# Minibinder edits against a RecB-family nuclease-like protein

The target is a RecB-family nuclease-like protein from Desulfurococcaceae.

Target sequence: MYIALYSPSSIQKLMDFVKTVYVLDGLVPVVIKPIGAAAQIGVPEAHKVAIKQGKPLIVLPEVSDLRSVLGCERVFYIDESGVEAQLPEIVNTGGRVAILLGSGDQEPSRREVEGLEAVWPSNVPRGLPVTALTGVLVYEFYRRTVKP

Starting binder: NEEEEKEEKRRILRIRANIIISLFLAEYAEKHGKEGLGELYAMFTALAEKIENEEDFDELVDFIDKFL

This is the structural model for those sequences.
């Protein structure tokens, strides 16, 4: 499963996202359209972490690359205005799936997310910073692997 | 137009190559450990930046496979 961060501008936010996703095996961090210091400094630093841990890191120029290049069959866009869905239903969808998160500083345009499944996990409070929301998603994956 | 289509195909091939390099990191580390991995990454990403067409992409993929 891919977890994608849209257009981070902060080095710290990007690095926290990548390290959070790496806590569990089987999750692949994707960074889409990084800008500013995140692009110039953060992405090279994240690649150093990836190499050191021997884990994958994917950087994409466009949201549409999730489907067209990565071949994701479904993309869940986590949006506070999205259709409410159960967190296990989002996390446990079979097949080639990506979860897309806005960085908080930059949100994808309506055109960029057109045709994606805009959802909000029903038992998660709104207003979480993206790094905390990433942690919630990773915890759901963890909970399913530890507690049958 | 034709020039935009060629540039788009080149960009897609370079993205695909970088995805393969990223997945290589995980597979190589699993099979062989992490020694020399940074040097391999640097070499492969430099070659990926030179991809112009499908033949260049295929050559790079074949080259990467030799290290697995």
């Amino acid at each position: 499963m891919y977890i994608a961060l849209y257009s981070p501008s902060s080095i710290q936010k990007l690095m926290d996202f990548v390290k959070t996703v790496y806590v569990l095996d089987g999750l692949v961090p994707v960074v889409i359209k990084p800008i500013g210091a995140a692009a110039q400094i953060g992405v090279p630093e994240a690649h150093k972490v990836a190499i050191k841990q021997g884990k994958p890191l994917i950087v994409l120029p466009e949201v549409s690359d999730l489907r067209s290049v990565l071949g994701c069959e479904r993309v869940f866009y986590i949006d506070e205005s999205g259709v409410e869905a159960q967190l296990p239903e989002i996390v446990n969808t079979g097949g080639r799936v990506a979860i897309l998160l806005g960085s908080g500083d930059q949100e994808p345009s309506r055109r960029e997310v057109e045709g994606l499944e805009a959802v909000w996990p029903s038992n998660v409070p709104r207003g979480l910073p993206v790094t905390a929301l990433t942690g919630v998603l990773v915890y759901e994956f963890y909970r399913r692997t530890v507690k049958p | 137009n034709e020039e935009e289509e060629k540039e788009e195909k080149r960009r897609i091939l370079r993205i695909r190559a970088n995805i393969i390099i990223s997945l290589f990191l995980a597979e190589y580390a699993e099979k062989h450990g992490k020694e020399g991995l940074g040097e391999l990454y640097a070499m492969f990403t430099a070659l990926a930046e030179k991809i112009e067409n499908e033949e260049d992409f295929d050559e790079l993929v074949d080259f990467i496979d030799k290290f697995l």

All structures and binding outcomes here come from prediction rather than experiment.

## 1. L37V

The binder's Leu37, on helix 2, rests against target Ile51. With valine there, the variant scores far below the starting design and has no reliable placement on the target. The shorter side chain probably cannot reach Ile51.

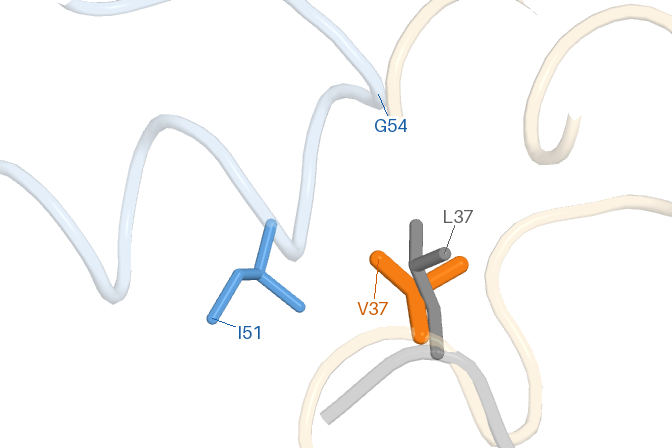
L37V overlaid on the earlier pose, with the old side chain gray, the new one orange, and target Ile51 and Gly54 blue. Only one of the repeated predictions is pictured each time, with dashes for its possible hydrogen bonds; some don't hold up in repeat predictions, and the text doesn't count them.

## 2. I15F

Phenylalanine replaces the binder's Ile15, which touches target Pro61 from helix 1. Predicted binding is far weaker, and the binding mode becomes uncertain. An aromatic ring may be too bulky for this spot.

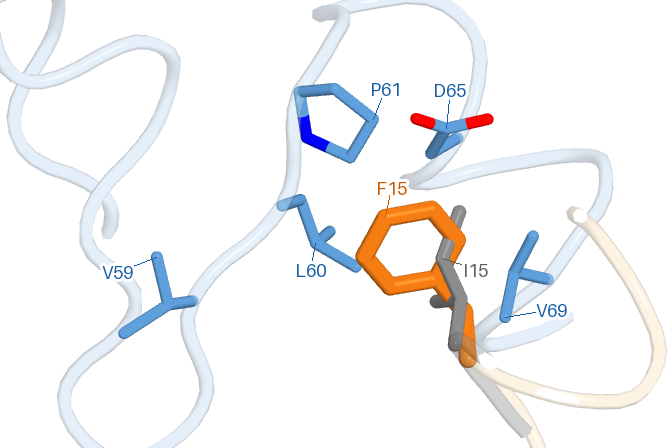
I15F beside target Pro61, Asp65 and Val69.

## 3. Y41R

The binder's Tyr41, on helix 2, hydrogen-bonds to target His47 and lies against both His47 and Ile51. The arginine variant is expected to be a weaker binder. Its position is unresolved, perhaps because a flexible, charged chain cannot replace the ring's flat packing surface.

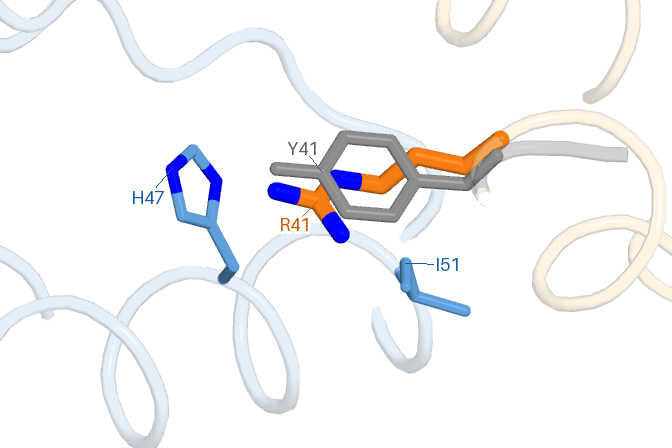
Y41R with target His47 and Ile51.

## 4. I19V

This edit trims one carbon from the binder's Ile19, on helix 1, which meets target Ile58 and Leu70. The variant scores above the starting design and becomes the running best. Val19 keeps both partners, so the contacts do not explain the gain, though a smaller hydrophobic group may fit more easily.

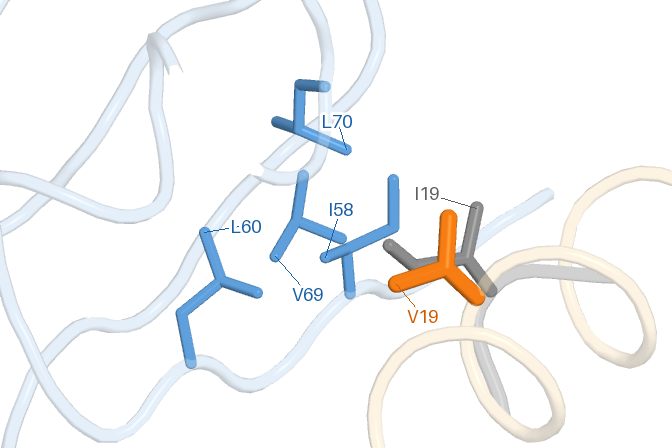
I19V among target Ile58, Leu60, Val69 and Leu70.

## 5. L60F

The binder's Leu60, on helix 3, has no lasting contact with the target. Changing it to phenylalanine gives weaker predicted binding than the running best. Phe60 makes no stable contact either, so any effect is presumably indirect, perhaps through the binder's own packing.

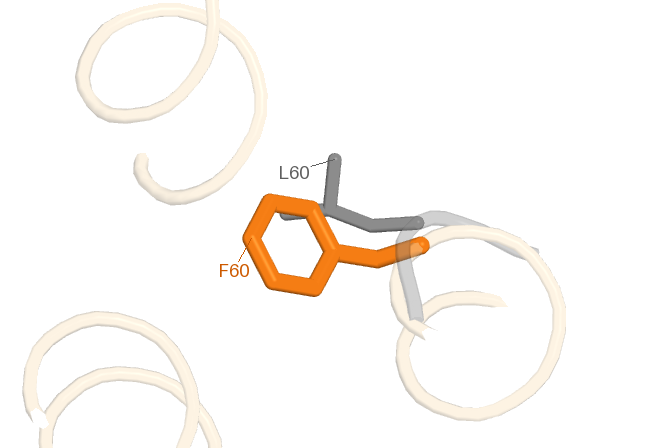
L60F on the binder, with no target residue near enough to draw.

## 6. R16E/V19T/L23F/A29V

Along binder helix 1, Arg16 touches target Val69, Val19 meets Ile58 and Leu70, Leu23 grazes Tyr2, Pro56 and Ile58, and Ala29 sits against Gly54. The variant scores far below the running best, with no dependable docking. A polar threonine on a hydrophobic patch could contribute, but the four edits cannot be separated.

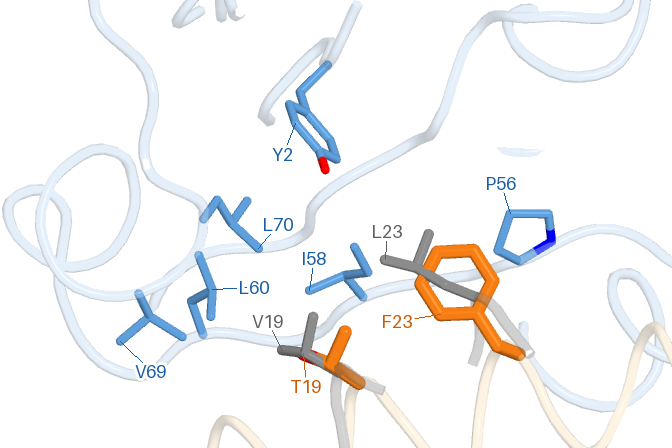
V19T and L23F near target Tyr2, Pro56, Ile58 and Leu70.

## 7. I15L/V19W/S22F/K34N

In the running best, binder Ile15 touches target Pro61 and Val69, while Val19 covers Ile58 and Leu70. Binder Ser22 hydrogen-bonds to the backbone of target Leu57. Lys34, in a binder loop, does the same with target Lys52 and lies along Gln53 and Gly54.

This variant is expected to be a far weaker binder, and no clear complex emerges. Crowding by the two new aromatic side chains is plausible, though neither is tested alone.

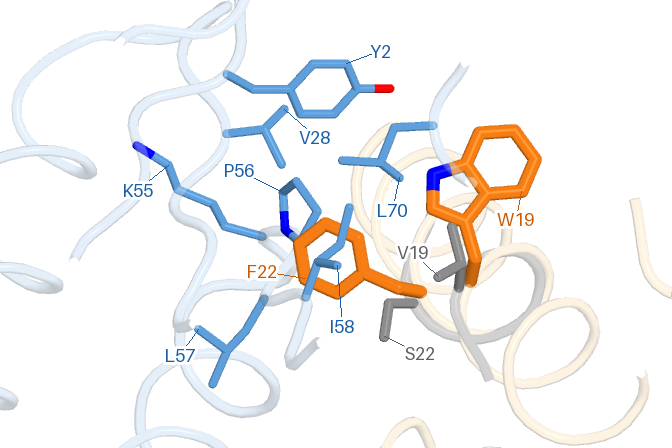
V19W and S22F superposed on the earlier pose, near target Pro56, Leu57, Ile58 and Leu70.

## 8. L23I/A29Y

Binder Leu23 only brushes target Tyr2, Pro56 and Ile58, and binder Ala29 lies against Gly54 in a target loop. Predicted binding is much weaker after these edits, with no settled orientation. Tyrosine may not fit where alanine approaches the glycine, although L23I could also matter.

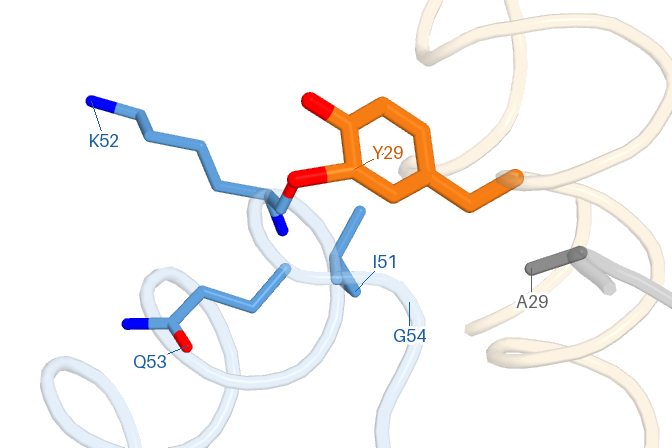
A29Y beside target Ile51, Lys52, Gln53 and Gly54.

## 9. R11E/L23R/A26S/A29R

On binder helix 1, Arg11 skims target Pro61, and Leu23 skims Tyr2, Pro56 and Ile58. Binder Ala26 rests on target Lys55 and Pro56, and Ala29 on Gly54. The variant scores far below the running best and cannot be placed with confidence. Making three nonpolar positions polar or charged may spoil the packing, and the charge reversal may add to the cost.

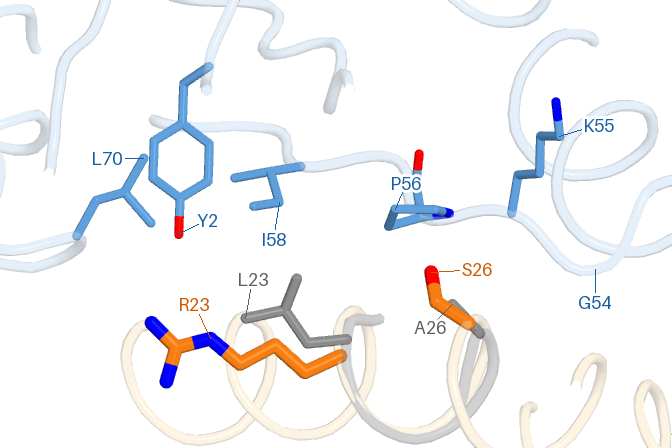
L23R and A26S laid onto the earlier pose, near target Tyr2, Lys55, Pro56 and Ile58.

## 10. R11E/R16M

Two binder arginines change: Arg11, in light contact with target Pro61, and Arg16, which leans on target Val69. A far weaker binder is expected, and its docking is uncertain. The loss of positive charge here may be responsible, but neither edit is isolated.

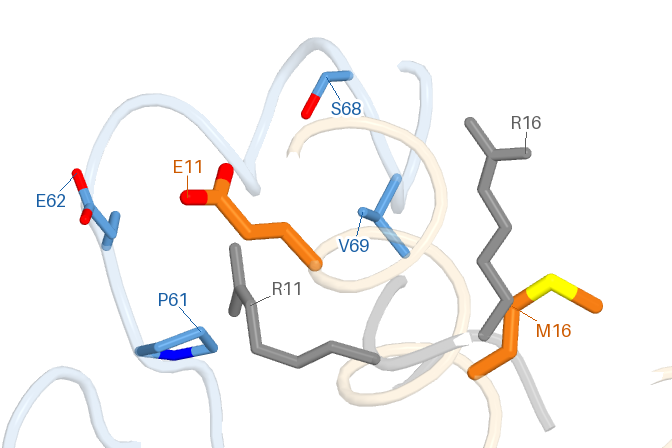
R11E and R16M with target Pro61, Glu62, Ser68 and Val69.

## 11. R11D/S22Y

Binder Arg11 just reaches target Pro61, while binder Ser22 hydrogen-bonds to the target's Leu57 backbone. The variant scores far below the running best. No trustworthy arrangement is found. Tyrosine is probably too long to reproduce serine's bond, and the new negative charge may also hurt.

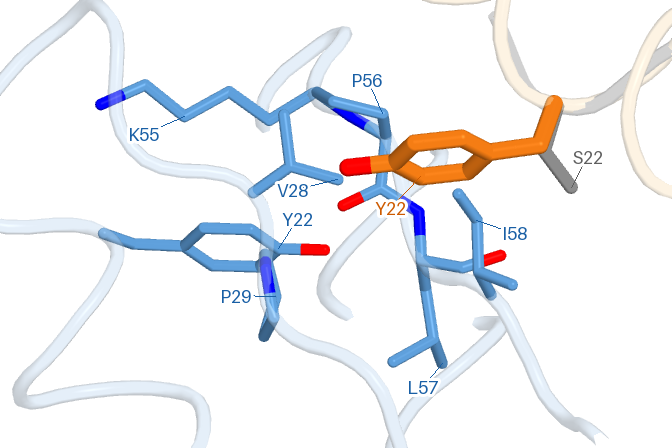
S22Y overlaid on the earlier pose, near target Val28, Pro56, Leu57 and Ile58.

## 12. I15F/A26G

The binder's Ile15 contacts target Pro61 and Val69, and its Ala26 contacts target Lys55 and Pro56. Predicted binding is far weaker, without a defined binding mode. I15F alone already has a large cost, so the effect of glycine, which generally destabilizes helices, is unknown.

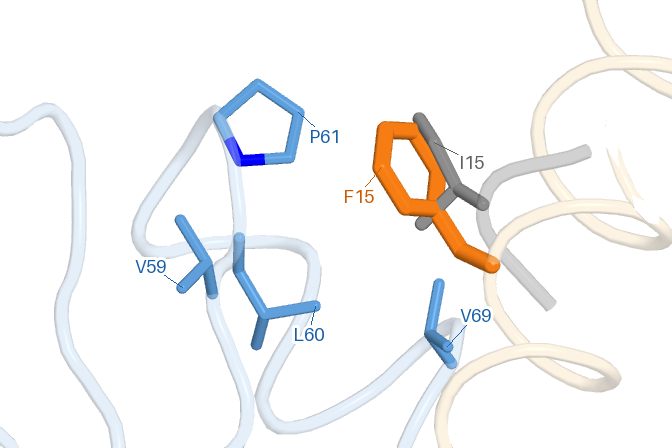
I15F near target Val59, Leu60, Pro61 and Val69.

## 13. E7K/I15L

On binder helix 1, Glu7 has no persistent target contact, and Ile15 sits on target Pro61 and Val69. This variant is expected to be a stronger binder, and both edits join I19V in the running best.

Leu15 keeps the same partners, and Lys7 gains none. Elsewhere, binder Arg11 forms a salt bridge with target Asp65, and binder Arg16 hydrogen-bonds to the backbone of target Ser68. Leucine's shape or the added positive charge may help the helix settle into these contacts.

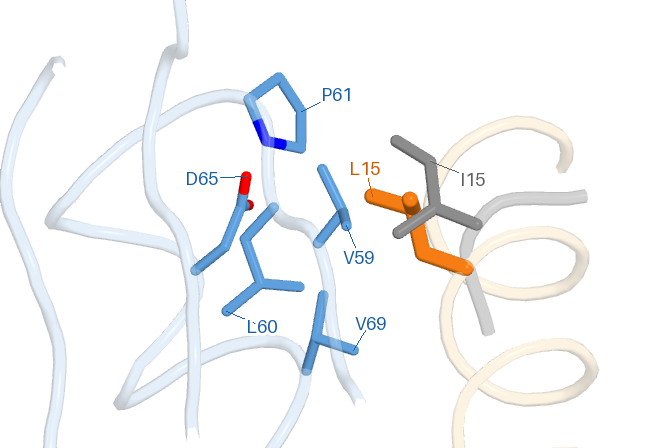
I15L beside target Pro61, Asp65 and Val69.

## 14. R16K

Binder Arg16 now bonds to the target's Ser68 backbone and rests on Val69. With lysine in its place, the variant scores far below the running best.

Lys16 retains Val69 but loses the hydrogen bond. Binder Leu23 and Lys34 pick up target Val28 and Gly54 respectively, while binder Tyr41 loses its bond to target His47. Losing both hydrogen bonds may outweigh the added packing in this sequence.

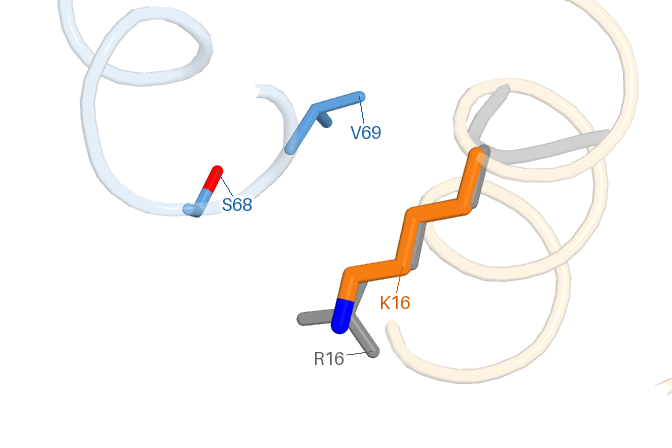
R16K with target Ser68 and Val69.

## 15. R16K/N18E/I20D/F24K

The same edit at binder Arg16, the partner of target Ser68 and Val69, comes with edits at Asn18, Ile20 and Phe24, helix 1 residues that make no regular target contact. Predicted binding is stronger, and all four edits enter the running best.

Lys16 touches only Val69, and the other three still form no lasting contacts. Binder Leu23 and Lys34 again gain target Val28 and Gly54, but this time Tyr41 keeps its bond to target His47. The three extra edits together offset R16K, possibly by changing how the helices sit; their own contacts offer no explanation.

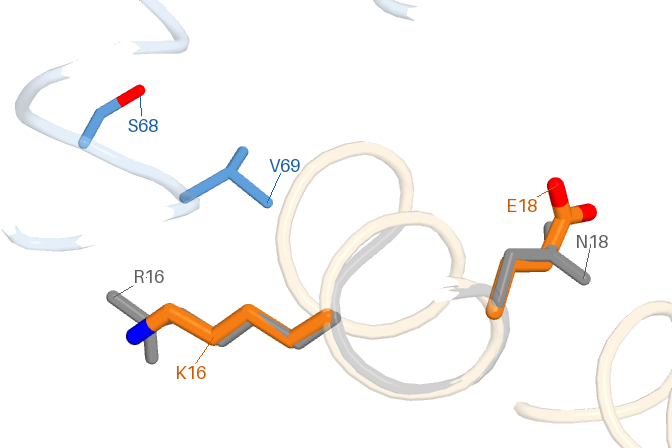
R16K and N18E, with target Ser68 and Val69.

## 16. V19Q/Y41Q

Glutamine replaces binder Val19, which meets target Ile58 and Leu70, and binder Tyr41, which bonds to target His47 and touches Ile51. The variant scores far below the running best and lacks a credible bound position. Polar glutamine probably suits these hydrophobic contacts poorly, though each edit's share is unknown.

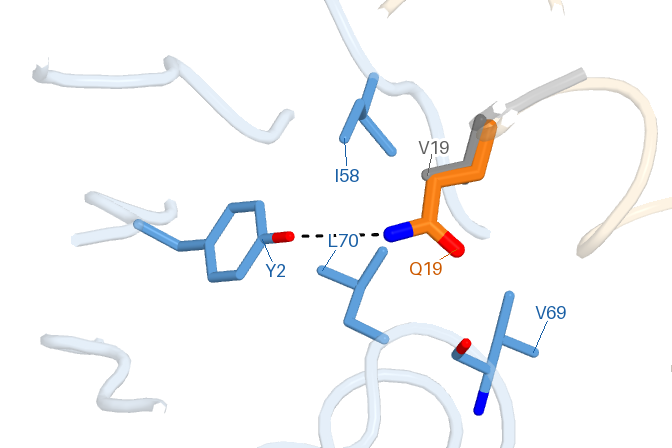
V19Q near target Tyr2, Ile58, Val69 and Leu70.

## The resulting design

Variant 15 is the overall best, carrying E7K/I15L/R16K/N18E/I19V/I20D/F24K. It scores far above the starting design, and its interface is predicted with confidence.

Final binder: NEEEEKKEKRRILRLKAEVDISLKLAEYAEKHGKEGLGELYAMFTALAEKIENEEDFDELVDFIDKFL

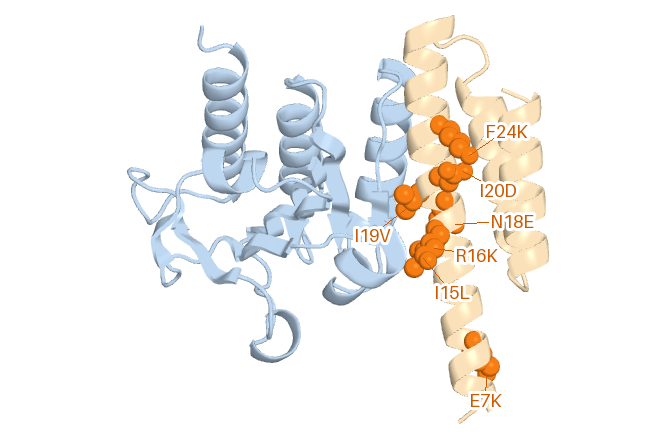
The final complex, with the target pale blue, the binder pale orange and side chains changed from the start as orange spheres.

## What this target wants from a binder

The predictions favor modest aliphatic side chains along binder helix 1: Leu15 against target Pro61 and Val69, Val19 against Ile58 and Leu70, and Leu23 against Val28 and Pro56. Small residues appear to suit the target's Gly54 to Leu57 loop, where binder Ala26 and Ala29 pack and Ser22 bonds to the backbone, although these positions are only edited in combinations. On binder helix 2, the predictions favor leucine's reach at position 37 for target Ile51, and Tyr41 for target His47 and Ile51.

Basic binder residues flank this surface. Arg11 pairs with target Asp65, Lys34 bonds to the target's Lys52 backbone, and position 16 lies on target Val69. Lysine is favored at 16 only alongside N18E/I20D/F24K.

The predictions disfavor phenylalanine at binder position 15 or 60, valine at 37 and arginine at 41. Combined edits also suggest, less firmly, avoiding acidic residues at 11 and bulky or more polar replacements at 19, 22, 23 and 29.